# Fitting a nanobody to a charged and aromatic site on an acetyltransferase

This site mixes hydrophobic side chains with acidic and basic ones, so a binder has to cover greasy surface without burying charges that lack a partner. The target is an acetyltransferase from Archangiaceae, possibly just one domain of it, and the binder is a nanobody. Every structure here, and every gain, loss or tie, is computed rather than measured.

Target sequence: MDIGQYLRRLGYEGTRAPKLETLRALHHRHLESVPFENLDVHSRRPIVLDEAAFFDKVVRRNRGGFCYELNGLFAALLRALGFQVTYLSGRVSPDGIHPSGPEFDHLVLEVSLDGSSWLVDVGFGEGFVEPPPLVPGPWDSGGQRFHLERLGEDWSLSQDVPGGTRKLLYVFSCVPRRLEEFSEMCRYHQTSPDSFFLKNTLCSLKTPTGRVTLSGNRLIVTGQGQRVERQLATAEDIERALLEHFGIPCGALGGAAAP

Starting nanobody: QVQLVETGGGLVQAGGSLRLSCATSGFNVEEYYNGWYRQAPGKERELVASITIDGRTGYADSVKGRFTISRDNAKNTISLEMNSLKPDDTAVYYCNISDFFFSSFSNWGQGTQVTVSS

Numbering runs sequentially along each chain and follows no antibody scheme. Each mutant is built on the running best and compared with it.

## CDR2 and its neighbors near target P94 and F196

Adding T52->L, I53->E and D54->S to the binder should make little difference to binding. Leucine rests against target P94 as threonine did, and glutamate keeps isoleucine's contacts with target F196 and K199 while adding a backbone hydrogen bond to K199. Binder position 54 stays marginal, and binder R56 loses its packing against P94. The small changes may cancel, and the starting design remains the running best.

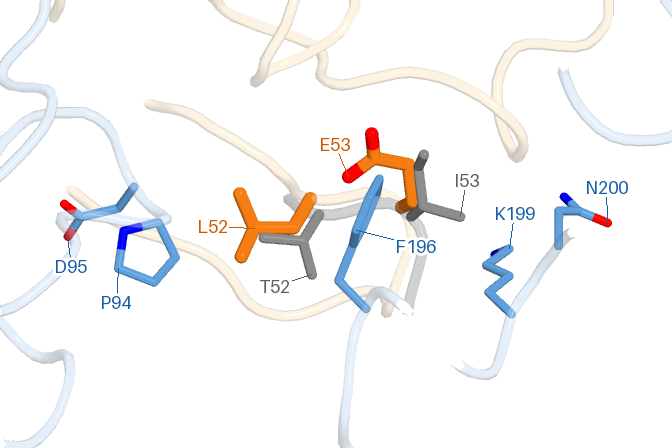
I53->E and T52->L near target P94, F196 and K199, with old side chains in gray, new ones in orange and target residues in blue. These views use one predicted model apiece and draw its polar contacts as dashes; the description keeps to bonds found in a majority of the models.

Taken together, R56->Y, Y59->N and F101->Y appear binding-neutral in the model. Binder position 56 leaves target P94, and position 59 only skims the target either way. In CDR3, Y101 keeps the contacts with target F124 and F196 and the backbone bond to E126, but loses F197. Another aromatic ring seems acceptable there, although it is not tested alone. None of these is kept.

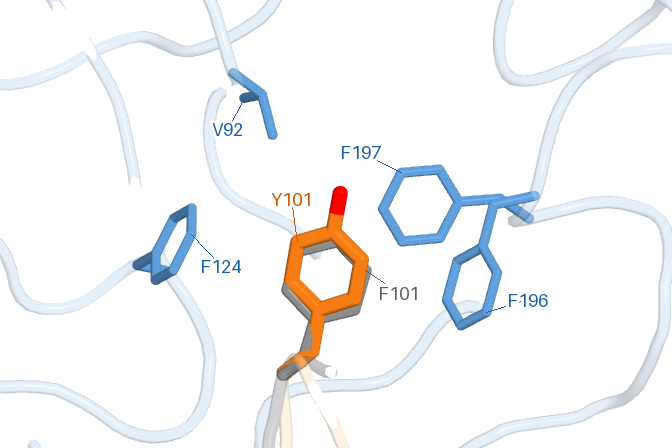
F101->Y among target V92, F124, F196 and F197.

Here's what R56->F does to this binder: it leaves predicted affinity about the same. Arginine lies against target P94, whereas phenylalanine only grazes P94 and S100. That contact is probably worth little, and the running best stands.

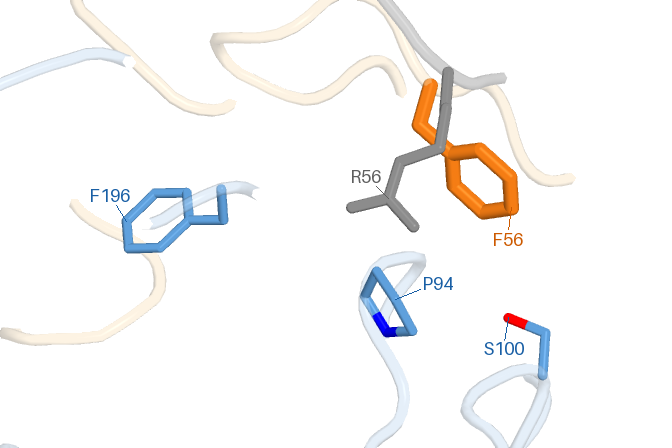
R56->F with target P94, S100 and F196.

## CDR3 and CDR1 against the target's basic residues

For the F100->T mutant, modelled binding probably persists unchanged. Phenylalanine lies against target K167 and makes a backbone hydrogen bond to it, while threonine hardly reaches it. Binder Y33 picks up contact with K167, which may compensate, though binder I53 also lets go of target F196 and K199. F100 stays.

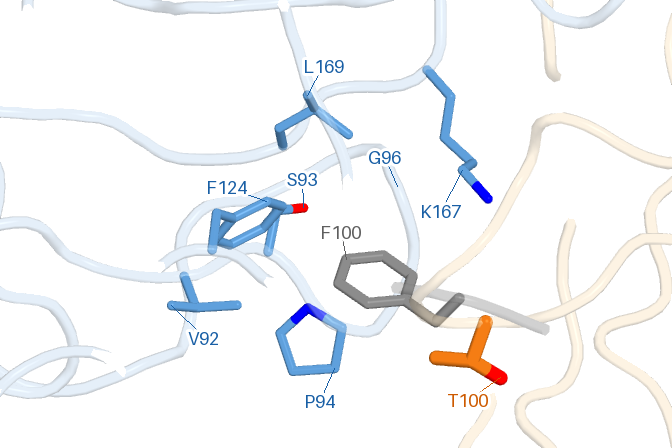
F100->T with target P94, F124, K167 and L169.

Checked in silico, E31->D looks like a wash. The shorter acid in CDR1 keeps both the packing and the salt bridge with target R218, so this pairing seems to tolerate the loss of a methylene. The substitution is not carried forward.

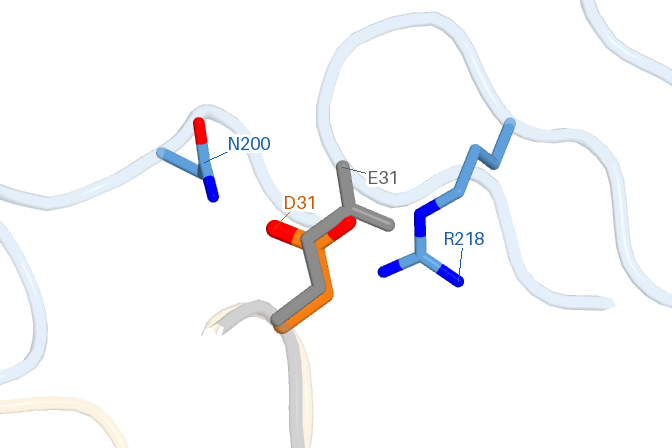
E31->D beside target N200 and R218.

Once F105->W is in place, the binder is predicted to hold the target more tightly. This CDR3 phenylalanine lies against target R227, and tryptophan keeps that contact while also reaching T222. A broad indole suits the flat guanidinium and long stem of arginine, so the extra coverage plausibly explains the gain. Binder Y33 also gains contact with target K167. This mutant becomes the running best.

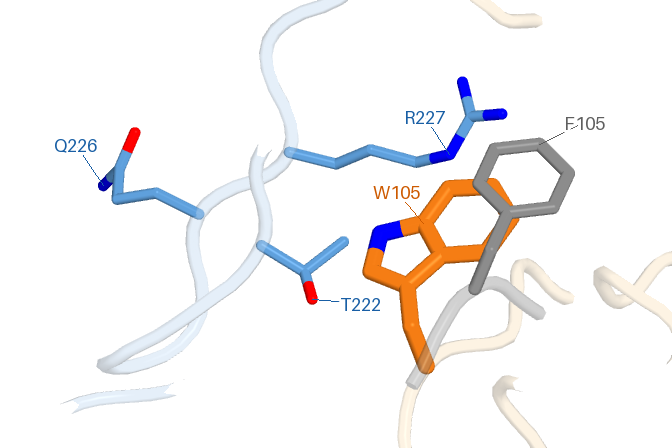
F105->W with target T222, Q226 and R227.

## The target's D95 loop and R227 strand

Adding G58->T to the binder is expected to make binding much weaker. The CDR2 glycine only brushes target D95 and I97, while threonine presses against D95 and hydrogen-bonds to it. Elsewhere, binder E31 loses packing with target R218, and binder Y32 loses packing with R227 and its bond to E229. A branched side chain may shift the binder or strain a backbone suited to glycine, costing more than the new bond returns. G58 stays.

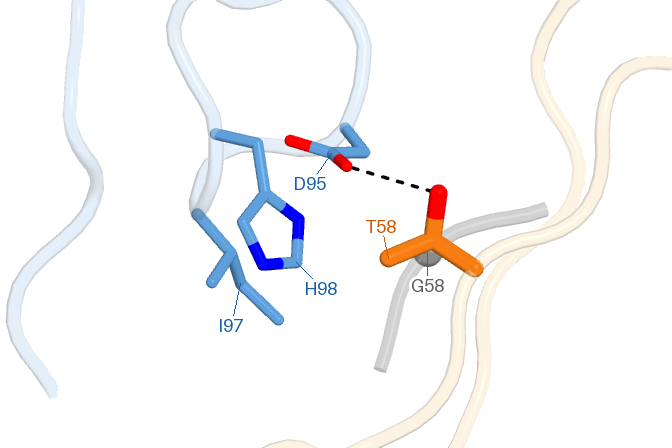
G58->T beside target D95, I97 and H98.

Taken on its own, Y32->V appears neutral for predicted binding. The CDR1 tyrosine hydrogen-bonds to target R218, R227 and E229 and leans on R227, while valine makes no lasting contact. The contacts don't explain the tie, although polar groups can often bond to water about as well as to a partner. Y32 is retained.

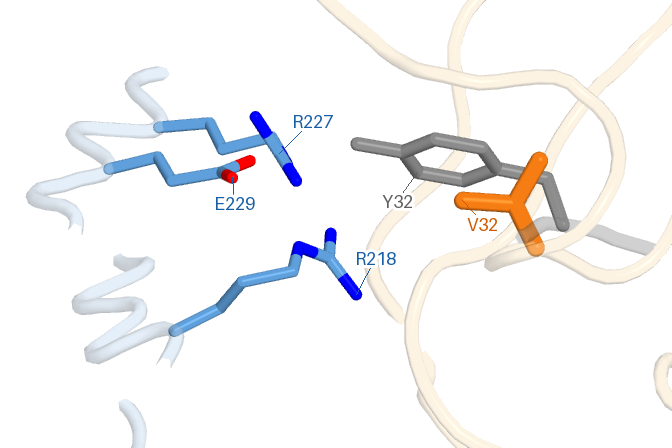
Y32->V with target R218, R227 and E229.

## CDR3 around target E126, R211 and P162

Here's what F101->V does to this binder: it lowers computed affinity. In the running best, the ring nestles among target F36, G125, F196 and L202. Valine keeps only F196 from that group, along with a backbone-to-backbone hydrogen bond to target E126. It is probably too small for this hydrophobic patch, which fits the earlier tolerance of tyrosine. F101 stays.

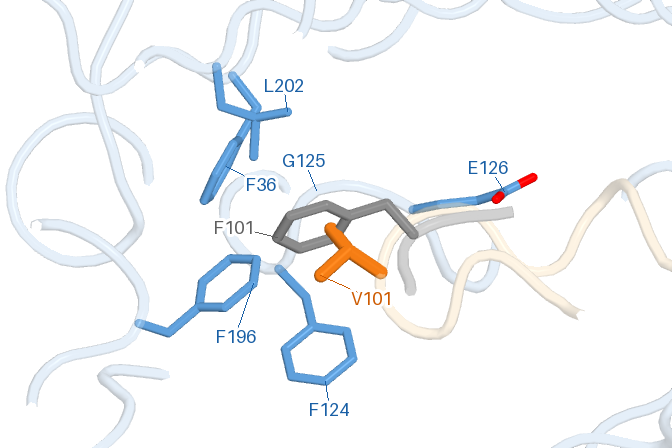
F101->V among target F36, G125, E126, F196 and L202.

For the F102->D mutant, binding to the target is predicted to improve. In the running best, phenylalanine makes only glancing contact with target E126, S204, R211 and T213. Aspartate settles against R211 and hydrogen-bonds to T222, and a small acid plausibly suits these polar neighbors better than a ring.

Elsewhere, binder D54 gains a salt bridge to target K199, and binder E31 and S103 add hydrogen bonds to R218 and E126, respectively. Framework R45 loses contacts along target G163 to T165. D102 joins W105 in the running best.

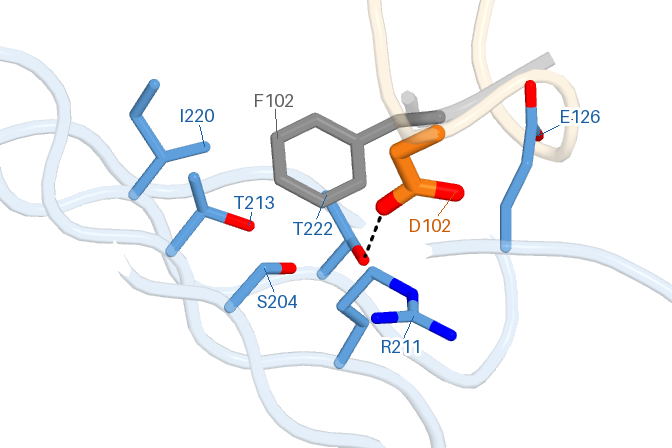
F102->D with target E126, S204, R211, T213 and T222.

Checked computationally, S106->A looks like neither an upgrade nor a downgrade. Serine hydrogen-bonds to the backbone of target P162, whereas alanine has no hydroxyl and just skims V161 and P162. The bond appears dispensable, and the running best is unchanged.

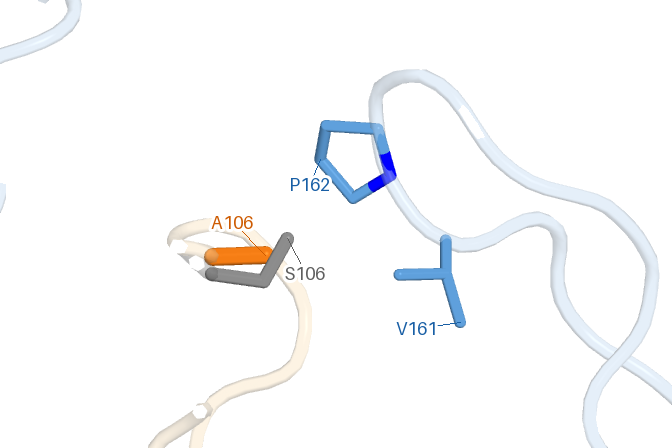
S106->A beside target V161 and P162.

Once E31->Q, Y33->D and S103->G are made together, the modelled binder grips the target more tightly. Q31 still rests against target R218, giving up the salt bridge and a backbone bond but removing a negative charge close to target E229. D33 loses tyrosine's contacts with target D95 and finds no stable replacement. G103 keeps the backbone bond to target E126 while shedding serine's side-chain bonds to E126 and K167.

Binder D54 also gains contact with target F196, and binder F100 with L202. Less repulsion or a more pliable CDR3 could be responsible, but no single substitution can take the credit. All three enter the running best.

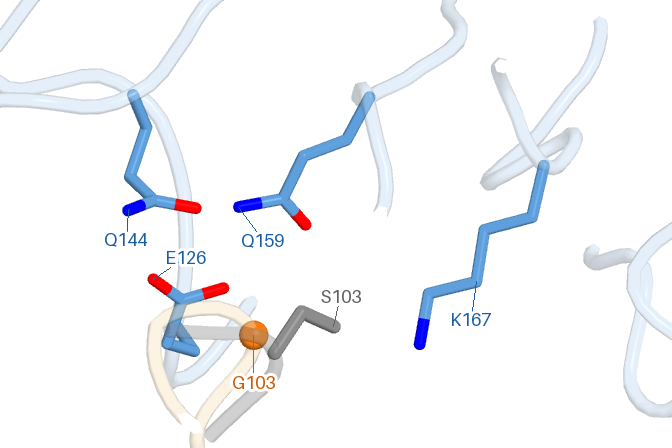
S103->G with target E126, Q144, Q159 and K167.

Adding D102->N to the binder should, by prediction, make binding far weaker. Asparagine loses aspartate's contact with target R211 and its bond to T222, making a backbone bond to E126 instead. Binder D54 also loses its hold on target F196 and K199, and binder S106 its bond to P162. Since the two side chains are nearly the same size, the charge near R211 is the likely difference, even though no salt bridge is modelled there. D102 stays.

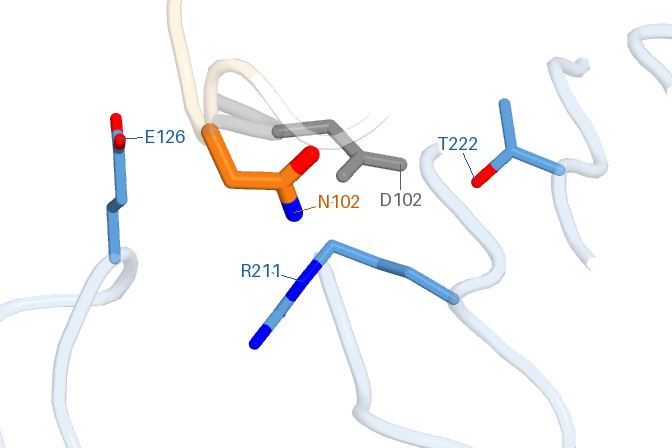
D102->N with target E126, R211 and T222.

Taken as a set, F100->L, D102->S and S106->Y appear to disfavor binding in the model. F100 now lies against target F196, L202 and S215, and leucine keeps only F196. Serine at 102 loses the R211 contact and the T222 bond, while Y106 gains packing with target V161 and P162 and a hydrogen bond to K167. Losing the aspartate is a reasonable suspect given the asparagine result, but the smaller residue at 100 may contribute too. The set is dropped.

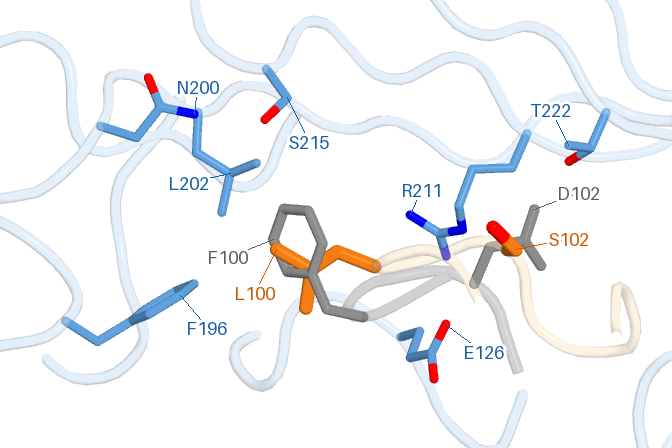
F100->L and D102->S with target F196, L202, R211, S215 and T222.

Here's what S106->A does on the present running best: it keeps predicted affinity about level. The hydrogen bond to the target P162 backbone again gives way to light contact with V161 and P162, while binder L47 gains contact with target G96. The hydroxyl seems to matter little in either background, and the substitution is not kept.

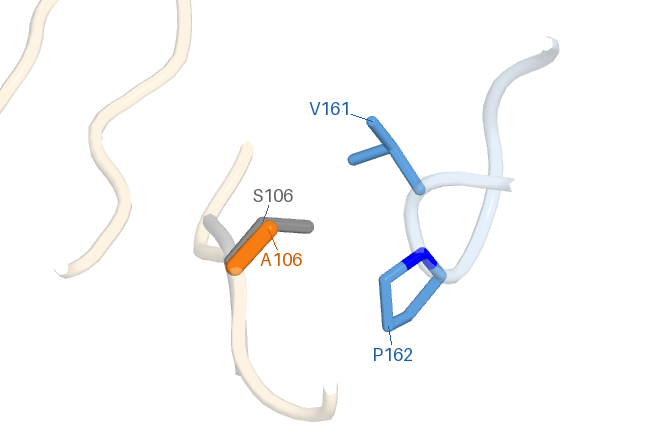
S106->A next to target V161 and P162.

## The interface as a whole

The overall best design carries E31->Q, Y33->D, F102->D, S103->G and F105->W. It is predicted to bind far better than the starting nanobody, and its interface is modelled with confidence.

Final sequence: QVQLVETGGGLVQAGGSLRLSCATSGFNVEQYDNGWYRQAPGKERELVASITIDGRTGYADSVKGRFTISRDNAKNTISLEMNSLKPDDTAVYYCNISDFFDGSWSNWGQGTQVTVSS

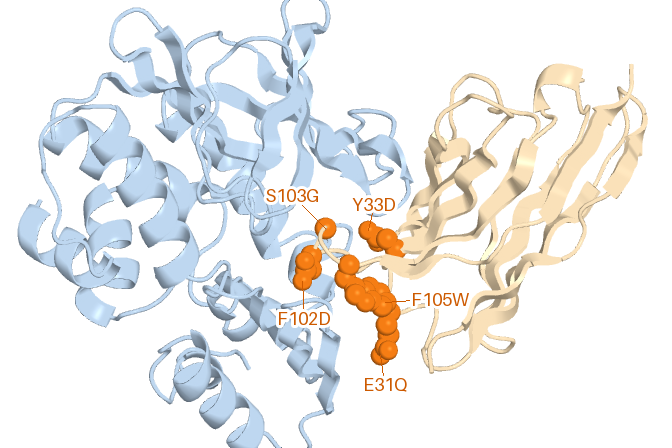
The final complex, with the target in pale blue, the binder in pale orange and the side chains that differ from the start as orange spheres.

The predictions favor a CDR3 that matches each part of this mixed site. That means an aromatic ring at binder position 101 against target F36 and L202, aspartate at 102 beside R211 and T222, and tryptophan at 105 against R227. Binder Q31, D33 and G103 are favored as a group. Binder F100 covers target F196, L202 and S215, and binder D54 pairs with K199, though neither is tested alone in that arrangement. Positions 32, 56 and 106 look more forgiving.

The predictions argue against shrinking binder position 101 to valine, neutralizing the acid at 102, or replacing G58 with threonine. They also discourage judging a substitution by its hydrogen bonds alone, since here a mutant can shed them at no apparent cost or gain one and fare much worse.